# Side-chain substitutions in a minibinder against an archaeal Sm protein

The target was the putative small nucleolar RNP protein Sm from Thermoprotei, and the binder was an 82-residue miniprotein. All structures and effects on binding described here were computed predictions, and none was measured.

Target sequence: MAASQEKRVVNPLRYLRDAVDSQIYVKLKDGTEYVGQLLVTDSTMNLVLDNSVEVKDGKQIVARLGKILIRGSMVQYVSFNPELAAPDVVSK

Starting design: PLEEEAQKYAERILDELKKEFEKKGILFEYSIEGEEIFVFIERDGYAYLPKFPIDVSKSEADFLRDFKKFVELLRKIKKALQ

The two are predicted to dock like this:
């Protein structure tokens, strides 16, 4: 059959590529959390964030990191609404 | 082979979750690329992109435990969007 012809025409990673230049929240598999402006992403969900911060519990900034690379293998999820995931992050 | 069965099982569960989410007005789309599951979940402009690797080096029990945790994450996102 033609069953391998894709019911997966819509690729979730397209939404991530569309979010380039927007601020995103990233949760890693080890619990680490980042917020930053997405500059670059690719098909394996590697992320380059600018003006990034590490946060704790979704809102406490624990480090300002500037430009960072996050390997896609470490990512648990991305939120496109960092204000809801990390409401105090933009303050400092 | 374990990889094919794990992918078929995951697809079955994800298809069921898609119906559950969409009945609540929540967009649910997934794709399996390079043995990784990517899911996009959105309602009213609020969106998440969780990711799960299908790790064929794991035992069946470890895969099921980890996939269950992933499903729990997806359901938490559903609740956050309701």
């Amino acid at each position: 059959m033609a069953a391998s012809q894709e019911k997966r025409v819509v690729n979730p990673l397209r939404y991530l590529r569309d979010a380039v230049d927007s601020q995103i929240y990233v949760k890693l598999k080890d619990g680490t959390e980042y917020v930053g402006q997405l500059l670059v992403t690719d098909s394996t969900m590697n992320l380059v964030l600018d003006n990034s911060v590490e946060v704790k519990d979704g809102k406490q900034i624990v480090a300002r990191l500037g430009k960072i690379l996050i390997r896609g293998s470490m990512v648990q999820y991305v939120s496109f609404n960092p204000e809801l995931a990390a409401p105090d992050v933009v303050s400092k | 082979p374990l990889e094919e069965e794990a992918q078929k099982y995951a697809e079955r569960i994800l298809d069921e979750l898609k119906k559950e989410f969409e009945k609540k007005g929540i967009l649910f789309e997934y794709s399996i690329e390079g043995e990784e599951i990517f899911v996009f979940i959105e309602r009213d402009g609020y969106a998440y992109l969780p990711k799960f690797p299908i790790d064929v080096s794991k035992s069946e029990a470890d895969f099921l435990r980890d996939f269950k945790k992933f499903v729990e994450l997806l359901r938490k996102i559903k609740k956050a969007l309701q």

The starting design laid its third strand alongside a strand of the target, with backbone hydrogen bonds joining binder A47, L49 and K51 to target F80, V78 and Q76. Beside this pairing, binder F38, F40 and L49 covered a largely nonpolar patch formed by target P12, L13, Y15, M45 and F80. Binder Y48 and L73 both rested against target Y77. In each round, substitutions were made in the working design, the best variant up to that point, and the result was compared with it.

1. The first round combined Y30->I + K51->Q. Binder Y30, in the first strand, only grazed target V10 and P12, whereas K51 lay against target M45 and donated a hydrogen bond to the backbone of G72. The variant ranked worse than the starting design. It could not be placed on the target with confidence, and although K51 had more contacts to lose, the effects of the two substitutions could not be separated.

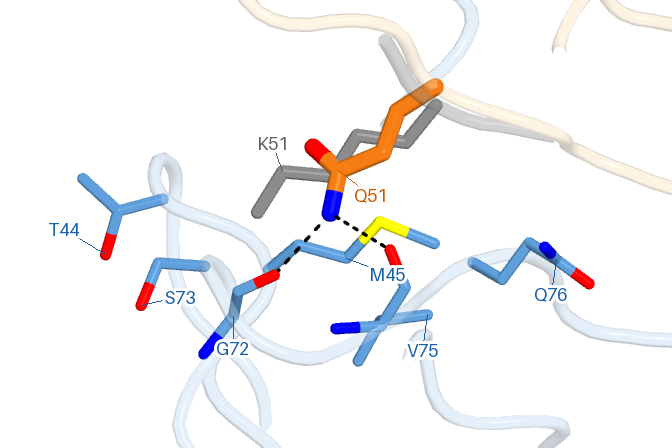
K51->Q beside target M45, G72 and Q76, with the old side chain in gray, the new one in orange and the target's residues in blue. In every panel, a dashed line is a polar contact in that particular model; the text follows the consensus of the predictions, so the two can differ.

2. L49->N altered the middle of the pairing strand, where leucine touched target P12, M45 and F80. Predicted affinity decreased. Asparagine kept the backbone bond to target V78 but no longer reached P12, and a new contact between binder P50 and target Y77 did not compensate. A polar amide was probably a poor match for these hydrophobic surroundings.

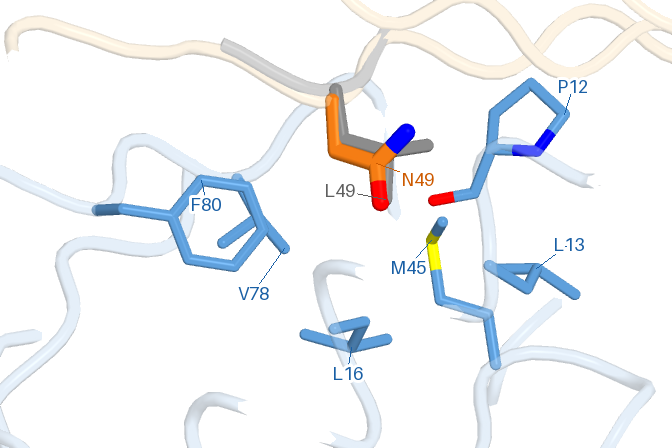
L49->N among target P12, M45, V78 and F80.

3. In the second helix, L73->H replaced a leucine that leaned on target Q76 and Y77. This variant came out behind in the prediction. Histidine retained only the Y77 contact, and among several shifts elsewhere, binder Y46 parted from target N81. The flat, more polar imidazole likely fitted this surface less well than leucine.

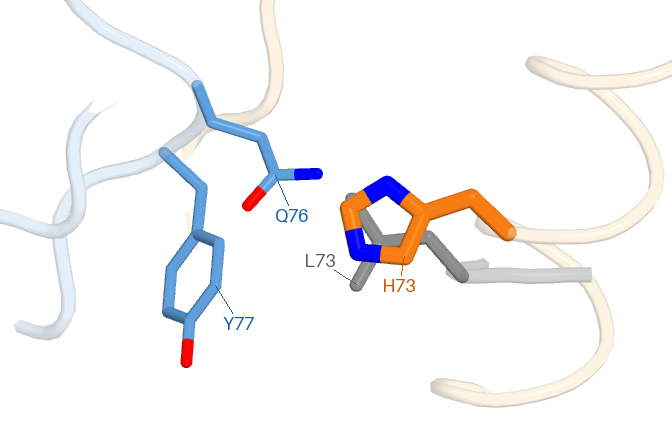
L73->H next to target Q76 and Y77.

4. E29->W + E33->Y exchanged two glutamates of the first strand for aromatic residues. Binder E29 had touched target V10 and Y15, with a hydrogen bond to the latter, while E33 had only brushed target N11. The pair scored below the working design. Tryptophan lay against target R8 and V10 and gave up Y15, and the new tyrosine made little contact. Binder F38 also lost target M45, and F40 lost target P12 and F80, which suggested that added bulk had disturbed the central packing.

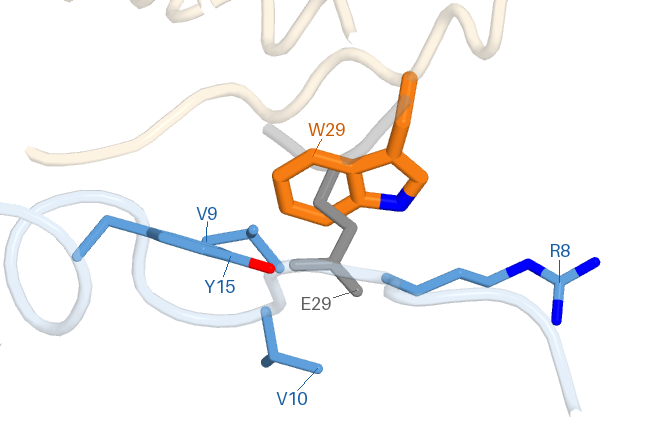
E29->W with target R8, V9, V10 and Y15.

5. K51->I put a branched hydrocarbon in place of the lysine that lay along target M45 and bonded to the G72 backbone. Predicted affinity decreased sharply, and no reliable binding geometry emerged. An isoleucine side chain cannot donate a hydrogen bond, so loss of the link to target G72 was a plausible cause, perhaps aggravated by branching close to the paired backbone.

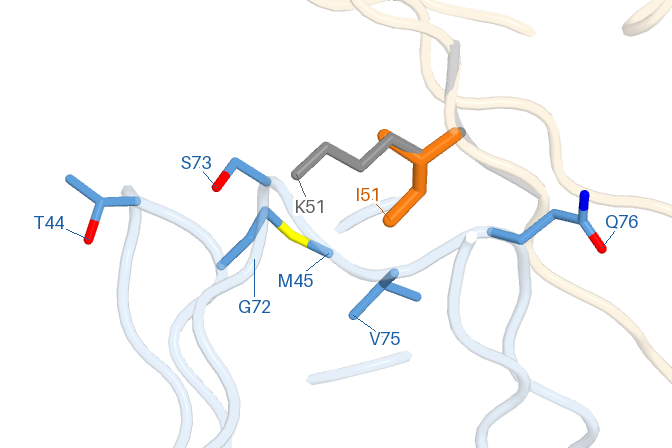
K51->I near target M45, G72 and Q76.

6. V39->I + F40->R changed neighbors in the second strand. Binder V39 had scarcely any contact with target P12, while F40 nestled among target P12, Y15 and F80. The variant ranked far worse, and its position on the target was uncertain. Introducing a charge into that largely aromatic cluster seemed the likelier cause, although this round did not isolate it.

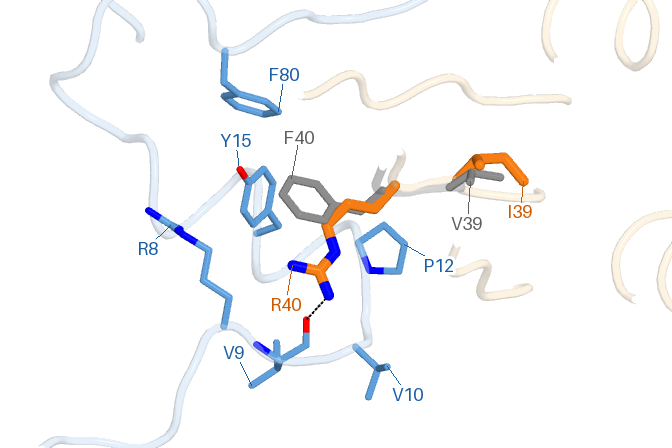
V39->I + F40->R with target V10, P12, Y15 and F80.

7. K51->L replaced the lysine adjoining target M45 and G72 with leucine. It scored below the working design, again without a dependable model of the complex. The penalty was smaller than with isoleucine, but a nonpolar side chain apparently could not stand in for lysine's long reach and terminal hydrogen-bond donor.

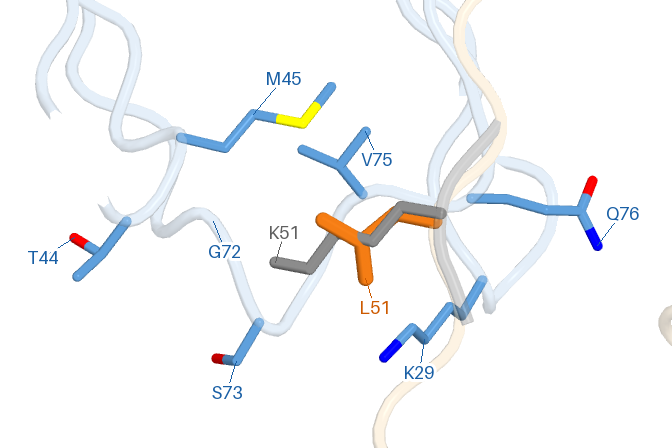
K51->L with target K29, M45, G72 and Q76.

8. Y30->F + E36->N removed a hydroxyl from the first strand and a charge from the second. Binder Y30 lay at the fringe of target V10 and P12, and E36 had no persistent contact with the target. The variant came out far ahead in the prediction and became the working design. F30 still only grazed target P12 and N36 remained without a partner, although binder E33 now touched target L13. These contacts did not explain so large a gain. Either substitution might have acted through the binder's own sheet.

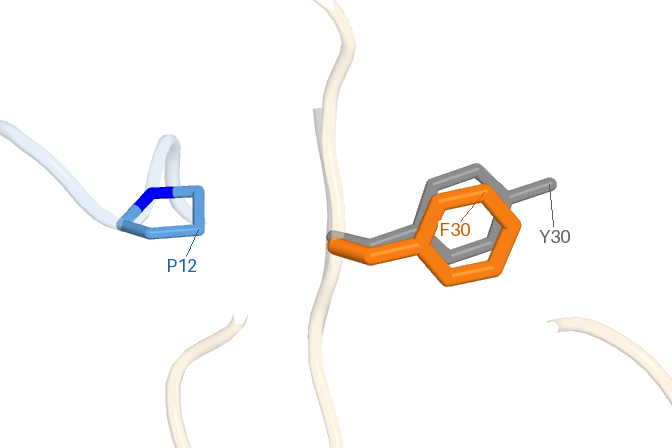
Y30->F near target P12.

9. A80->V enlarged a residue near the end of the second helix that had no regular partner on the target. The ranking was essentially unchanged, and alanine was kept. Valine found no lasting contact either. Binder E33 lost its packing against target L13 at no evident cost, suggesting that this contact mattered little.

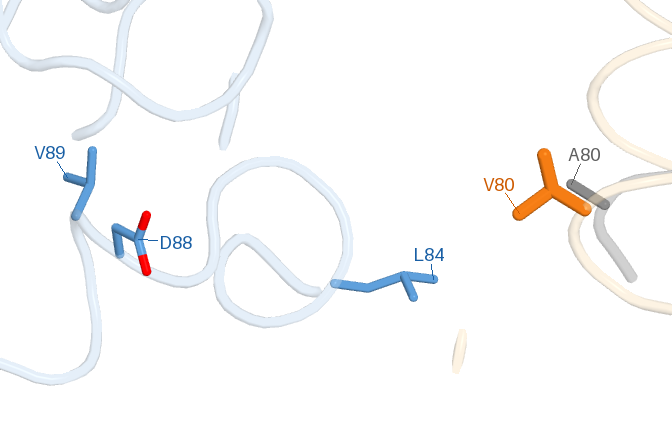
A80->V with target L84, D88 and V89.

10. P53->E placed an acidic residue in the pairing strand, where proline made only glancing contact with target K29 in the working design. Predicted affinity increased, and the substitution was carried forward. Glutamate formed a salt bridge with target K29, while binder E33 ceased to pack against target L13. The charge pair, which proline could not offer, was the probable source of the gain.

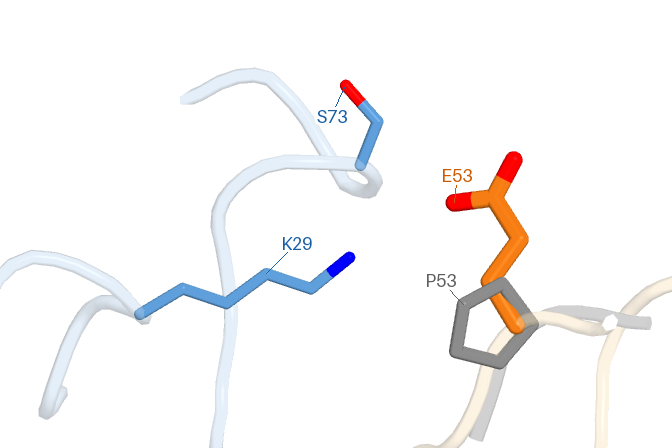
P53->E beside target K29 and S73.

11. D15->R + R43->Q altered charges in the first helix and second strand, at positions with no sustained target contact. The variant scored level with the working design and was not retained. Neither new side chain engaged the target, consistent with both positions lying outside the interface.

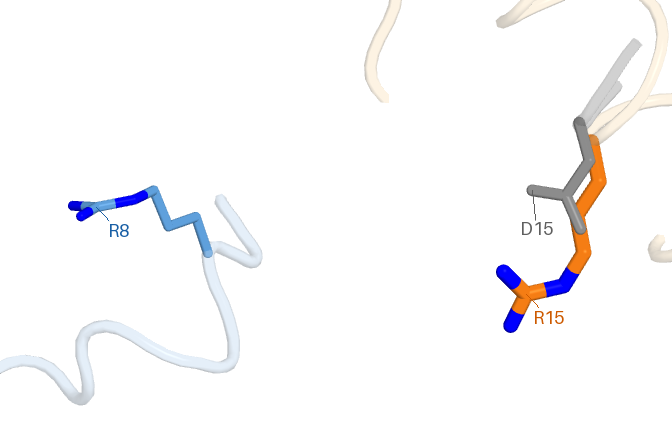
D15->R with target R8.

12. Y46->F removed the hydroxyl from a tyrosine early in the third strand, which by then rested on target L84 and K92. Predicted affinity stayed about the same, so tyrosine remained. Phenylalanine touched target N81 and L84, suggesting that the ring was sufficient for packing at this site.

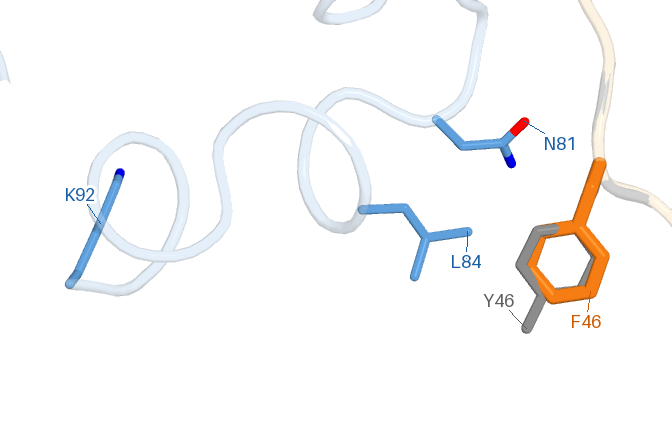
Y46->F among target N81, L84 and K92.

13. F40->R + L81->F changed the ring seated against target P12, Y15 and F80, together with a second-helix leucine that had no stable target contact. The pair came out far behind in the prediction. Arginine still touched target P12 and Y15, even hydrogen-bonding to the latter, but lost F80, while binder F81 stayed off the interface. New contacts from binder P50 to target Y77 and from binder K51 to target T44 did not make up the difference. Both variants containing R40 had now fared very poorly, pointing to a need for the aromatic ring, though neither tested it alone.

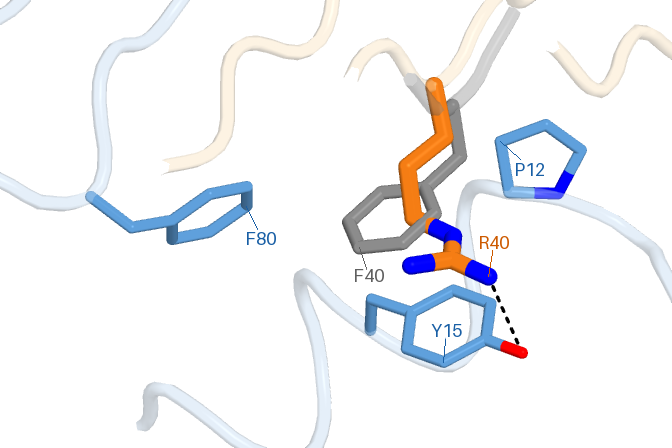
F40->R against target P12, Y15 and F80.

14. K51->L was made again, now in the design carrying F30, N36 and E53, where lysine still touched target M45 and bonded to G72. It ranked worse. This time the complex could be interpreted: leucine lay against target M45 and G72 and preserved the backbone pairing with Q76, but the hydrogen bond to G72 was gone. This supported the inference that lysine's ammonium group supplied something that packing could not.

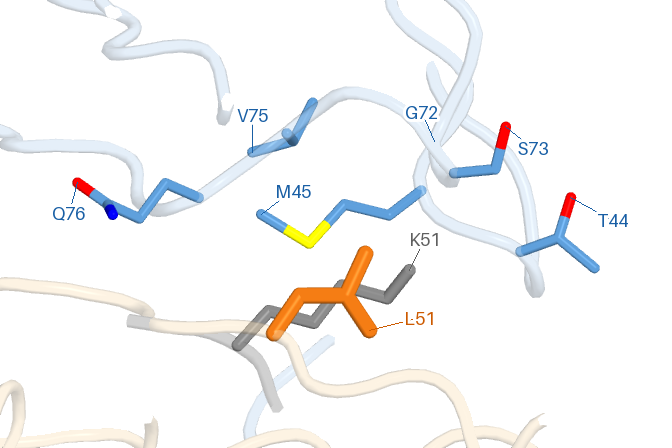
K51->L beside target M45, G72 and Q76.

15. E33->Y + K51->L replaced two hydrogen-bonding residues, since binder E33 now bonded to target N11 and K51 to target G72. The combination scored far below the working design. Leucine made the same contacts as in the previous round, tyrosine found no steady partner, and binder L49 lost target P12. The drop exceeded that for K51->L alone, so E33->Y appeared to add a penalty, possibly through the lost N11 bond or disturbed packing nearby.

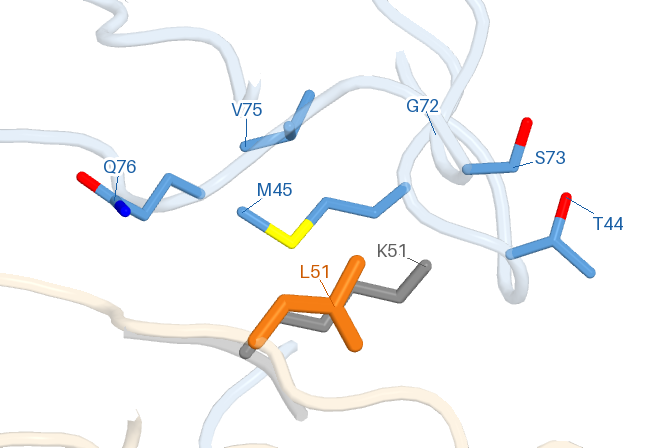
K51->L with target T44, M45, G72 and Q76.

16. E29->R + E53->D reversed one charge and shortened the side chain bearing another. Binder E29 by then only skimmed target V10, P12 and Y15, while E53 paired with target K29. The prediction showed no appreciable difference, and neither substitution was adopted. Arginine lay against target V9 and Y15 and hydrogen-bonded to Y15. Aspartate preserved the salt bridge, suggesting that charge mattered more than length at binder position 53.

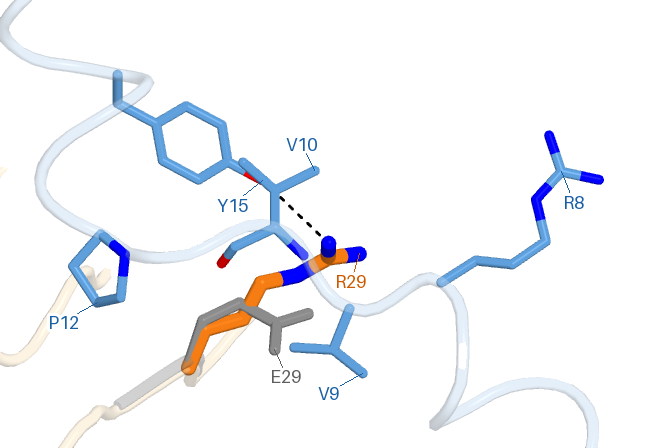
E29->R near target V9, V10, P12 and Y15.

17. V39->W put a large ring between binder F38 and F40, where valine had only marginal contact with target P12. Predicted affinity decreased steeply. Tryptophan made no better contact with the target, and binder E33 lost its hydrogen bond to target N11, a small change for so large an effect. Because side chains alternate faces along a strand, position 39 probably pointed into the binder's core, where tryptophan could have distorted the sheet.

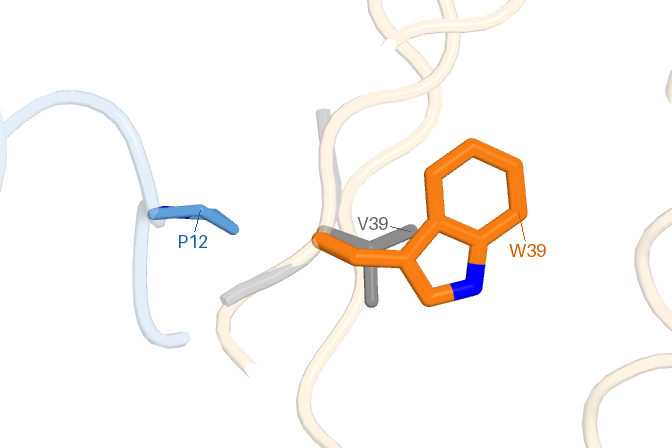
V39->W near target P12.

The best design overall was the one from round 10, which carried Y30->F + E36->N + P53->E. It ranked far better than the starting design, and its interface was predicted with confidence.

Final design: PLEEEAQKYAERILDELKKEFEKKGILFEFSIEGENIFVFIERDGYAYLPKFEIDVSKSEADFLRDFKKFVELLRKIKKALQ

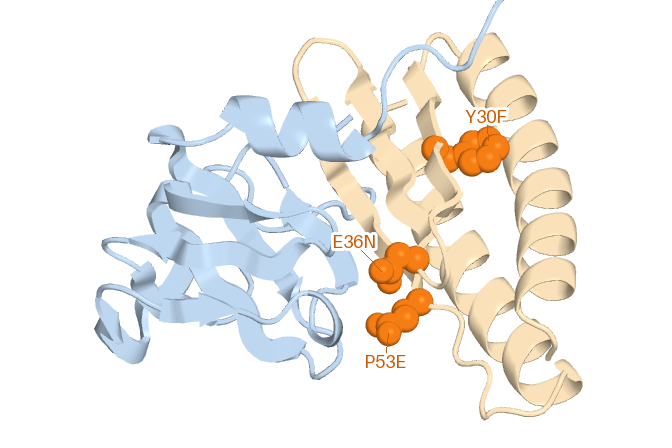
The whole final complex, with the target in pale blue, the binder in pale orange and the side chains that differ from the start as orange spheres.

For this target, the predictions favored a binder strand paired through positions 47, 49 and 51 with target F80, V78 and Q76, and supported by nonpolar side chains. Binder F38, F40 and L49 covered the patch around target P12, M45 and F80, while Y48 and L73 lay against target Y77, although F38 and Y48 were never varied. Either tyrosine or phenylalanine served at binder position 46. The favored polar residues were lysine at 51, reaching the backbone of target G72, and an acidic residue at 53, facing target K29. Binder F30 and N36 were strongly favored as a pair, despite making little direct contact.

The predictions disfavored polar replacements for binder L49 and L73, aliphatic replacements for K51, and tryptophan at 39. Variants with arginine at 40 or tyrosine at 33 also fell behind, always in combination with another substitution, as did the pairs that included W29 or Q51.